Designing a minibinder for an Acidobacteriota 8-oxo-dGTP diphosphatase

The target was 8-oxo-dGTP diphosphatase from Acidobacteriota, possibly a single domain of the full protein. Its binding site was built mostly from loops and strands, with hydrophobic patches set among charged side chains.

Target sequence: MPNEMQSHEPPLFTVVAGIIGQGGRILICQRRKDDTFGLKWEFPGGKVLPDETPTAALARELEEELGVTAQIGAEICRTRHKYPEHAREIELLFFTAHLESPNVQNLAFEQIVWELPARLSEYDFLAADREIVERLAKGKMKFQSDASYDQMQIPRPDQNHRDSE

Starting 84-residue minibinder: SLTPEERRILEIYERMQELVPQYGEVIRAFLPEESYEEFMREGDEILEKAYRAMGGEDPEERVRRYYRELLRLIKRFMDRVKIR

Predicted complex (target, then binder):
């Protein structure tokens, strides 16, 4: 019987990332030039910390990185990745997310871009993100691209009282 | 036997004892040895303070404060791990 040696080893840590669809485009982010893998592209997110659920971690990271409140949806991809310089794997969880407000701030990245899925292959993504990028680019993975942009085209100034949590 | 309060306090402290070496391992894998040494030193200091708080005034409140301090320490170092 073949041995599934890696199915029981816990990951060294877990990363969560958001696939944020708006108007048929997905938000992608370029890492700052002074970060490890500087200037490569990724989806916004970060590491799950102690006593966080994955979805709570993603919500926190989106607030920290983009200044937004998001409704976190389904987990649509789960992968493991081993960087060549490290013996143990990390785990990556990708969730759909829908922004409550169209106003995104760039608080953490070199730049951010709303891009069509079909064009994602034109970007130099992190190796760990290649599987989901390929699936999104070939239309093999559904993300929630809804009419939320049309519903939010009317400006939402401060008086609309969208509470931060 | 332990009271419910004493049980909660011990569980928090034991969780802290698990977290320091757990995240020490991650930090050592991705950051310079100096960062690992710094993390372990600061984590051990927090553990010592939490241990002493268990026998002092307002033990549950103080141990929970040290737990939050440990979580902030972990976040500070994990933010330096740029792999994500």
């Amino acid at each position: 019987m073949p041995n599934e040696m890696q199915s029981h080893e816990p990951p060294l840590f877990t990363v969560v990332a958001g696939i944020i669809g708006q108007g048929g485009r997905i938000l992608i982010c370029q890492r700052r030039k002074d970060d490890t893998f500087g200037l490569k592209w990724e989806f916004p997110g970060g590491k799950v910390l102690p006593d966080e659920t994955p979805t709570a971690a993603l919500a926190r990271e989106l607030e920290e990185e983009l200044g937004v409140t998001a409704q976190i949806g389904a987990e649509i991809c789960r992968t493991r990745h081993k960087y060549p310089e490290h013996a143990r794997e990390i785990e990556l969880l990708f969730f759909t997310a829908h922004l409550e407000s169209p106003n995104v701030q760039n608080l953490a990245f070199e730049q951010i871009v709303w891009e069509l899925p079909a064009r994602l292959s034109e970007y130099d993504f992190l190796a760990a993100d290649r599987e989901i990028v390929e699936r999104l680019a070939k239309g093999k993975m559904k993300f929630q691209s809804d009419a939320s942009y049309d519903q939010m085209q009317i400006p939402r100034p401060d008086q609309n009282h969208r509470d931060s949590e | 036997s332990l009271t419910p309060e004493e049980r909660r306090i011990l569980e928090i402290y034991e969780r802290m004892q698990e977290l320091v070496p757990q995240y020490g391992e991650v930090i050592r894998a991705f950051l310079p040895e100096e960062s690992y040494e710094e993390f372990m030193r600061e984590g051990d200091e927090i553990l010592e303070k939490a241990y002493r708080a268990m026998g002092g005034e307002d033990p549950e409140e103080r141990v929970r404060r040290y737990y939050r301090e440990l979580l902030r320490l972990i976040k500070r170092f994990m933010d330096r791990v740029k792999i994500r």

At the outset, the binder's first and third helices met around target P50, and the first helix also covered target L12 and F13. The binder's tail, a loop at positions 81 to 84, reached toward target R31, E42 and K47.

All structures, and all verdicts on whether binding rose, fell or held steady, were computed rather than measured. Each step mutated the best design so far, called the parent, and its mutations were carried forward only if the result improved on that parent.

1. I to E at position 74 and K to R at position 82 made binding far less likely, by the model. In the parent, binder I74 rested on target P50, while binder K82 touched target D35 and T36 and made a backbone hydrogen bond to R31. The mutant could not be placed reliably. A charge against the nonpolar proline ring may have been costly, but this step did not separate the mutations.

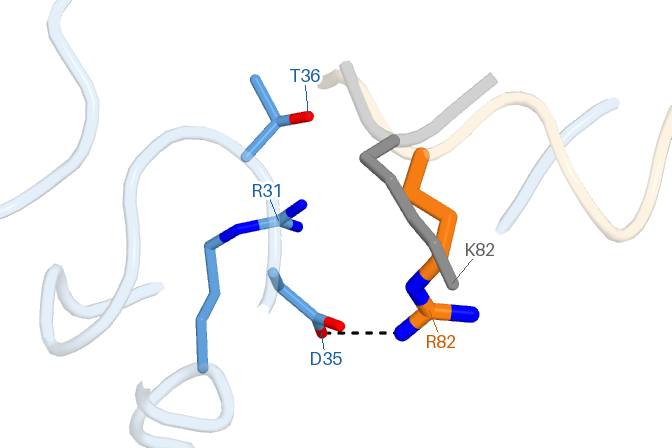
K to R at position 82, with the old side chain in gray, the new one in orange and target R31, D35 and T36 in blue. In every panel, a dashed line is a polar contact in that particular model; the text follows the consensus of the predictions, so the two can differ.

2. With R to A at position 15, Y to L at position 23 and L to I at position 71, the model found the design much less likely to bind. Binder R15 had formed a salt bridge with target D51, and binder Y23 and L71 had flanked target P50. No dependable pose emerged, leaving it unclear whether the lost charge or the reshaped packing mattered more.

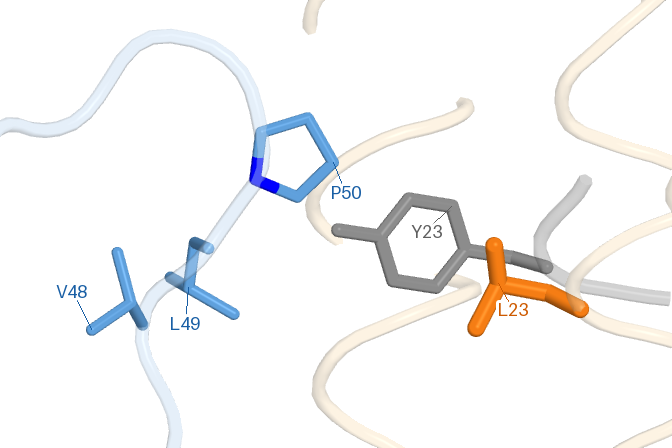
Y to L at position 23, beside target V48, L49 and P50.

3. Y to L at position 67 lowered the predicted likelihood of binding. The tyrosine, on the third helix, had hydrogen-bonded to target D51. Leucine is shorter and has no hydroxyl, and it found no lasting contact, which suggested that the bond was useful.

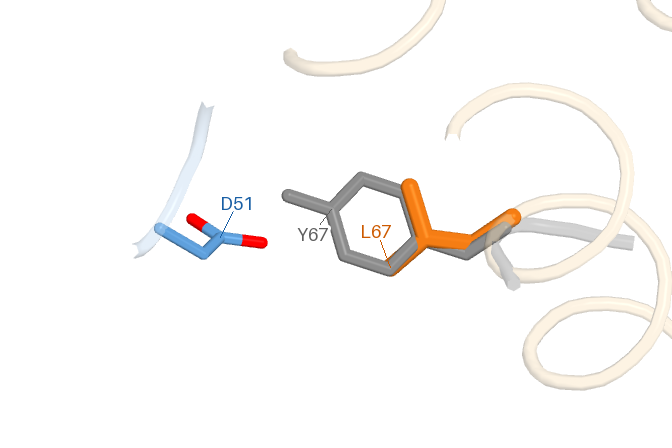
Y to L at position 67, near target D51.

4. V to I at position 26 and V to I at position 81 made the design more likely to bind, by the model, and both entered the parent. On the first helix, binder I26 covered target L12 and F13 as valine had. In the tail, I81 kept its packing and backbone hydrogen bond with target K47 but left F13. Slightly larger hydrophobic side chains may have fitted more snugly, though the contacts showed no clear gain.

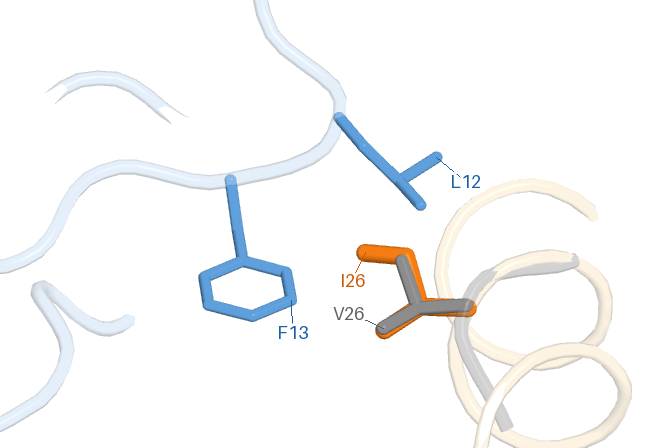
V to I at position 26, with target L12 and F13.

5. F to W at position 30, I to V at position 74 and K to G at position 82 raised the modelled likelihood of binding, giving a new parent. On the first helix, W30 kept target F13 and H86 and traded L12 for Y83. Binder V74 still met target P50, and binder G82 kept the backbone hydrogen bond to target R31, which needs no binder side chain. Binder I83 gained target F13 and I90, while binder E25 lost its salt bridge to target R88. Tryptophan's broad ring plausibly suited this aromatic patch, but the gain belonged to the mutations as a group.

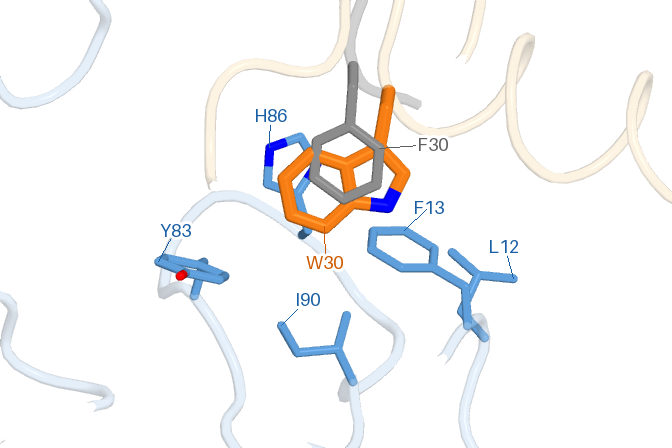
F to W at position 30, among target L12, F13, Y83, H86 and I90.

6. After L to I at position 19, the model rated binding more likely, and the mutation was kept. Either side chain lay against target P50. Along the same helix, binder R15 added packing on target D51, and binder E25 regained target L12 and R88, while in the tail I83 lost target I90. Isoleucine branches closer to the backbone and may have subtly reseated the first helix.

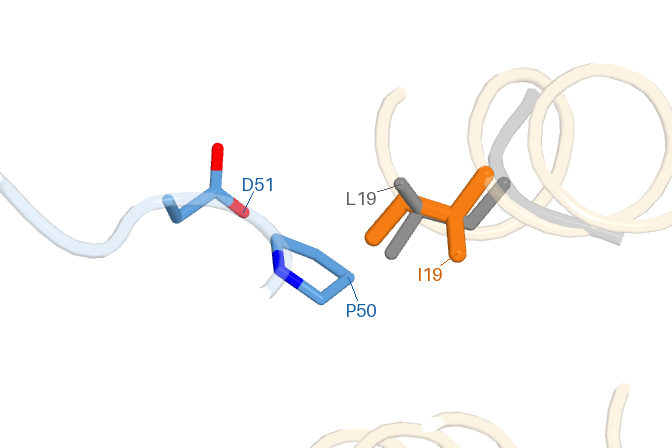
L to I at position 19, next to target P50 and D51.

7. E to Q at position 25 with Y to F at position 67 left the design far less likely to bind, by the model. Neutral Q25 gave up the packing on target L12 and the salt bridge to R88, which it now only grazed. Binder F67 touched target D51 but lacked the hydroxyl to bond with it. Either lost polar interaction could have contributed.

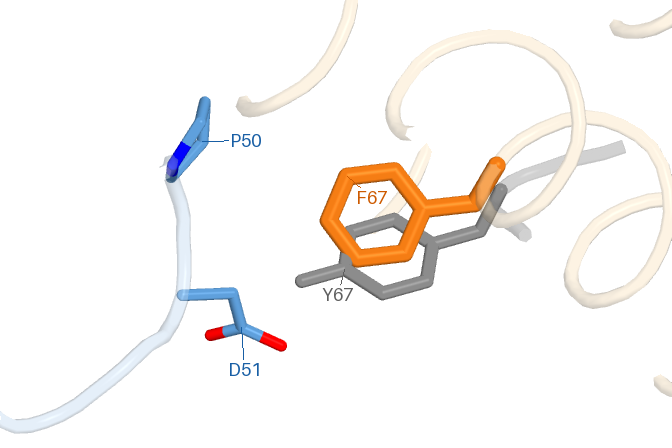
Y to F at position 67, with target P50 and D51.

8. I to Y at position 83 sharply reduced the predicted chance of binding. The isoleucine had nestled against target F13 and Y83. The tyrosine left F13, spread over target T36, F37, Y83, E85 and H86, and made hydrogen bonds to E85 and, through the backbone, K47. Meanwhile binder E25 lost target L12 and R88, and binder M78 lost target L49. Fitting the larger ring apparently came at the helices' expense.

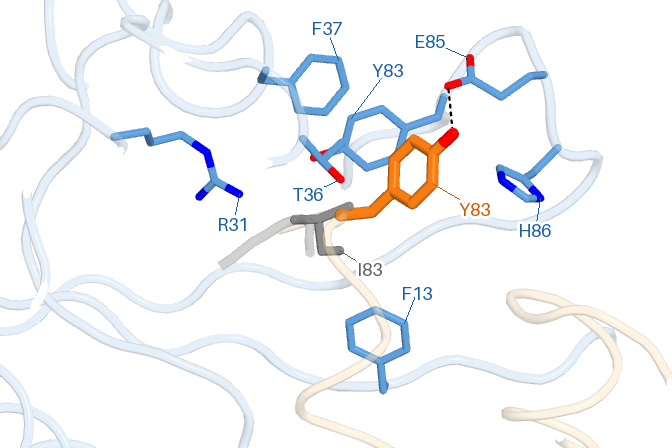
I to Y at binder position 83, amid target F13, T36, F37, Y83, E85 and H86.

9. W to Y at position 30 made binding much less likely in the model. The smaller ring still met target F13 and H86 but no longer reached target Y83. Binder E25 and M78 also slipped off target L12 and L49, respectively. Phenylalanine had missed target Y83 too, so tryptophan's reach seemed to matter.

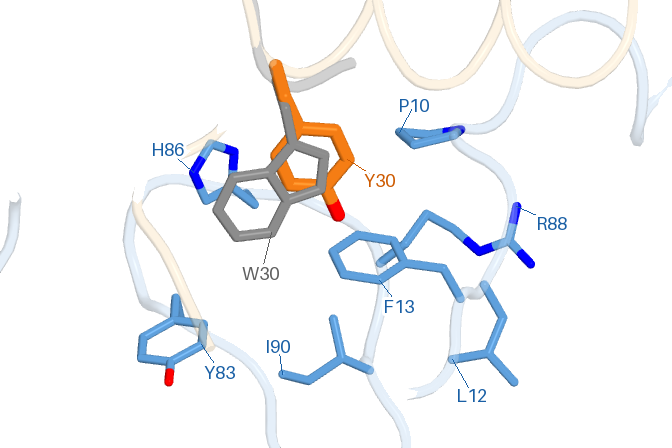
W to Y at position 30, with target residues including F13, Y83 and H86.

10. Combining A to M at position 29, K to N at position 75 and I to L at position 83 gave a design the model judged far less likely to bind. Binder M29 touched target L12 in place of alanine's backbone hydrogen bond to H86. On the third helix, N75 kept target L49 and removed a like charge near R60, but lost the salt bridge to E64. Binder L83 exchanged target F13 for F37. The blame could not be assigned to any one mutation.

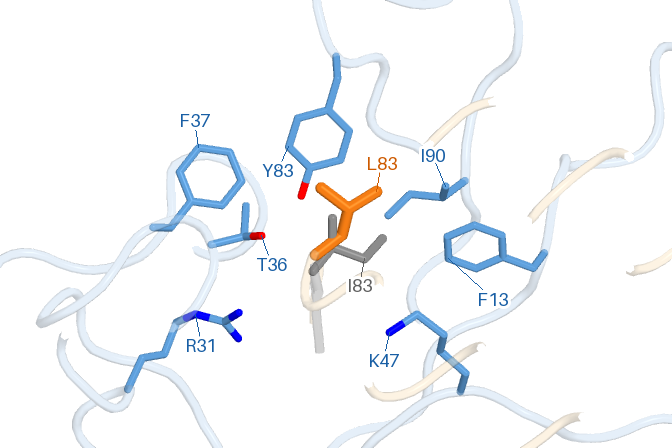
I to L at binder position 83, with target residues including F13, F37 and Y83.

11. With I to Y at position 81, the computed likelihood of binding fell steeply. Isoleucine had held target K47 through packing and a backbone hydrogen bond, whereas tyrosine merely brushed T36. Binder I26 also lost target F13, and binder E25 lost target L12 and R88. The ring was probably too bulky for a spot that had accepted valine and isoleucine.

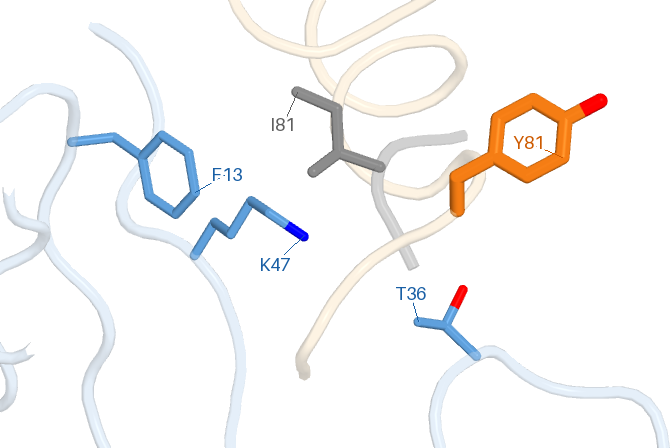
I to Y at position 81, near target F13, T36 and K47.

12. R to K at position 15, G to E at position 82 and R to Y at position 84 made binding far less likely, by the model. Binder K15 preserved the salt bridge to target D51. Binder E82 swapped the bond to target R31 for one to the T36 backbone and brought its negative charge near D35. Binder R84 had formed salt bridges with target E42 and D129; tyrosine found hydrophobic contacts and a hydrogen bond to D129 but offered no charge. The tail seemed poorly matched to its acidic surroundings.

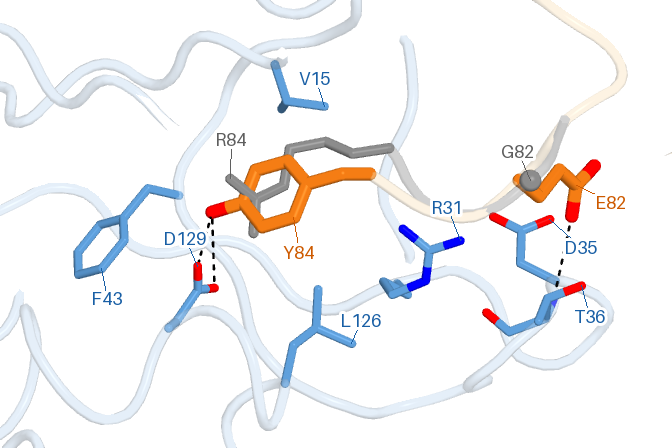
R to Y at position 84 and G to E at position 82, with target V15, R31, D35, T36, L126 and D129.

13. Given W to H at position 30, G to H at position 82 and R to E at position 84, the model considered binding much less likely. Binder H30 only skimmed the hydrophobic surface around target F13, although binder H82 hydrogen-bonded to target R31. Binder E84 lost arginine's salt bridges and moved to target F37 and A128. The smaller ring and the reversed charge were both plausible causes.

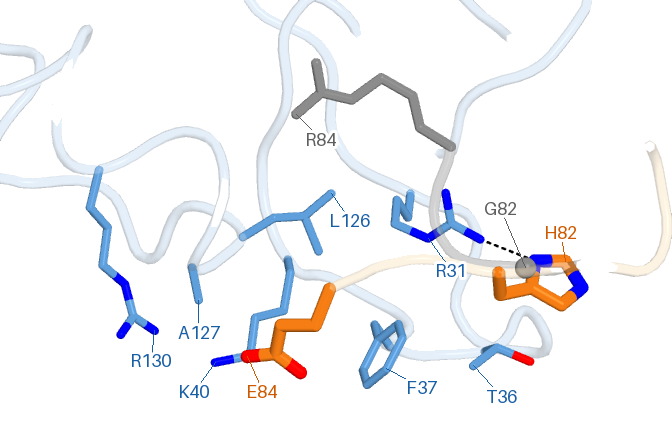
R to E at position 84 and G to H at position 82 near target R31, T36 and F37, with the old binder laid onto the new pose.

14. A to V at position 29 and I to R at position 83 greatly lowered the predicted chance of binding. Binder V29 touched target H86 without the earlier backbone hydrogen bond. Binder R83 left target F13 and Y83 for a salt bridge with E42, close to the positive R31. The backbone bonds from binder I81 and G82 disappeared, suggesting that the tail had been pulled out of place.

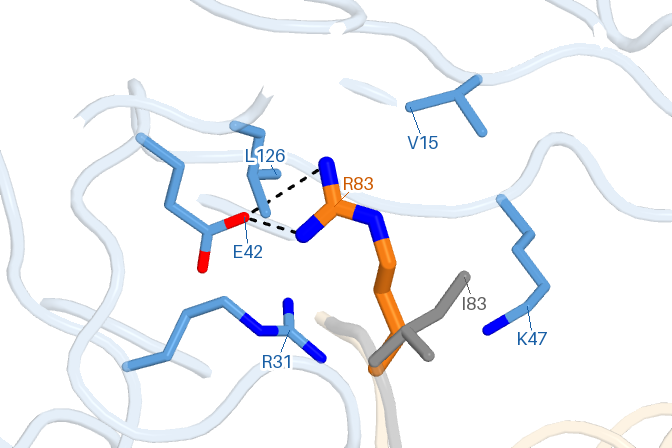
I to R at position 83 near target R31, E42 and K47, with the old binder overlaid on the new pose.

15. G to S at position 82 with R to A at position 84 was less likely to bind, by the model. Serine hydrogen-bonded to target D35 as well as R31, but alanine touched only target L126. The added bond probably could not repay the loss of arginine's salt bridges.

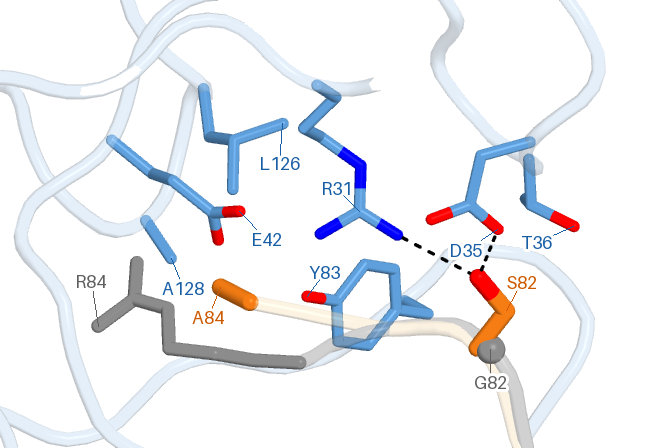
R to A at position 84 and G to S at position 82, with target residues including R31, D35, E42 and L126.

16. I to V at position 26 and L to N at position 71 reduced the modelled likelihood of binding. Binder V26 still met target L12 and F13, and binder N71 still met target P50, though binder M78 lost target L49. The contacts explained little, but a smaller side chain and a more polar one may have covered these nonpolar surfaces less well.

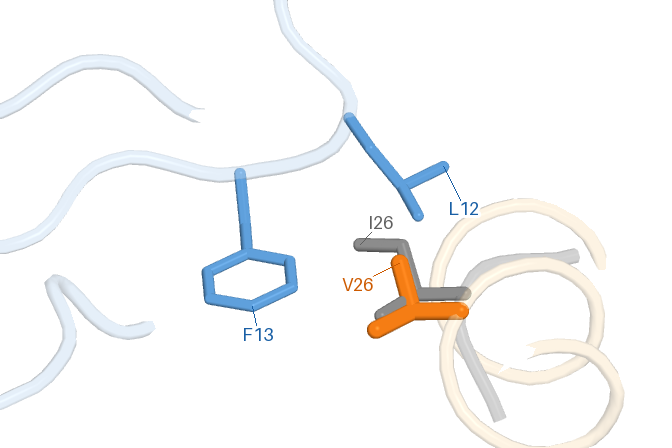
I to V at position 26, beside target L12 and F13.

17. R to H at position 84 made the design less likely to bind, according to the model. Histidine lay against target V15, L92 and L126 and hydrogen-bonded to D129, but the salt bridges to E42 and D129 and the backbone bond to K47 were gone. As histidine is shorter and mostly neutral, this pointed to the value of arginine's length and charge.

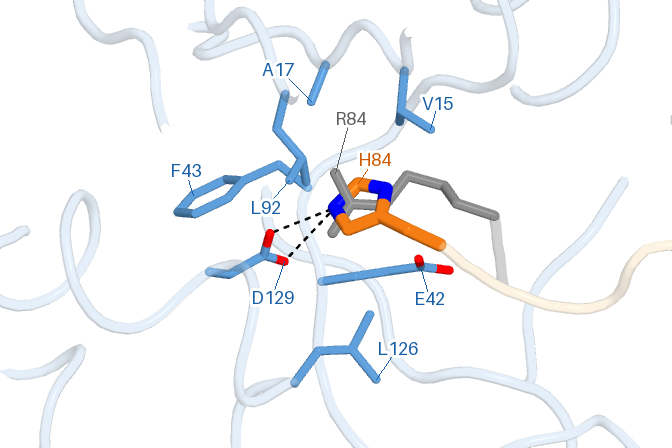
R to H at position 84, among target V15, E42, L92, L126 and D129.

18. After V to E at position 74, predicted binding became far less likely. Valine had sat on target P50, while glutamate scarcely reached L49, and the binder's first helix lost contacts with target L12, H86 and R88. Here glutamate was the only mutation, supporting the suspicion from step 1 that this position needed a nonpolar side chain.

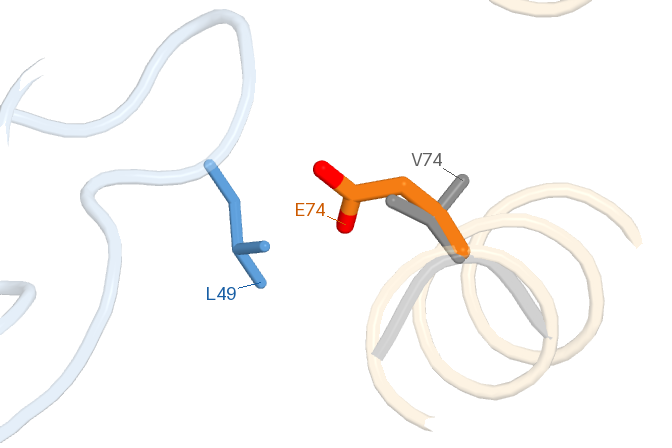
V to E at position 74 near target L49, with the old binder superimposed on the new pose.

The best design came from step 6 and was far more likely to bind than the starting one, by the model. It carried I19, I26, W30, V74, I81 and G82.

Final sequence: SLTPEERRILEIYERMQEIVPQYGEIIRAWLPEESYEEFMREGDEILEKAYRAMGGEDPEERVRRYYRELLRLVKRFMDRIGIR

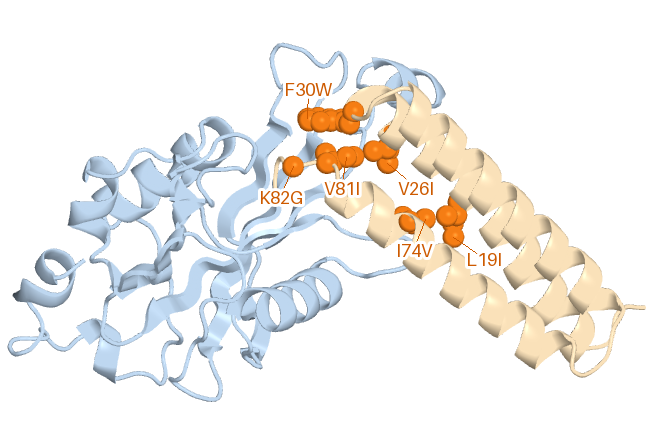
The final complex, with the target in pale blue, the binder in pale orange and side chains that differ from the start as orange spheres.

The predictions favored a binder that surrounded target P50 with the largely nonpolar I19, Y23, L71 and V74. They favored covering the patch around target F13 with aliphatic I26, M78 and I83 and the broad ring of W30. At the edges, the preferred design paired binder R15 and the Y67 hydroxyl with target D51, binder E25 with target R88, and binder K75 with target E64, although only Y67 among these was tested alone.

In the binder's tail, the predictions favored I81 and G82 making backbone bonds to target K47 and R31, and a long, positive R84 reaching target E42 and D129. They argued against a negative charge at position 74, tyrosine at binder positions 81 or 83, a smaller ring at position 30, and new tail contacts gained at the cost of those on the helices.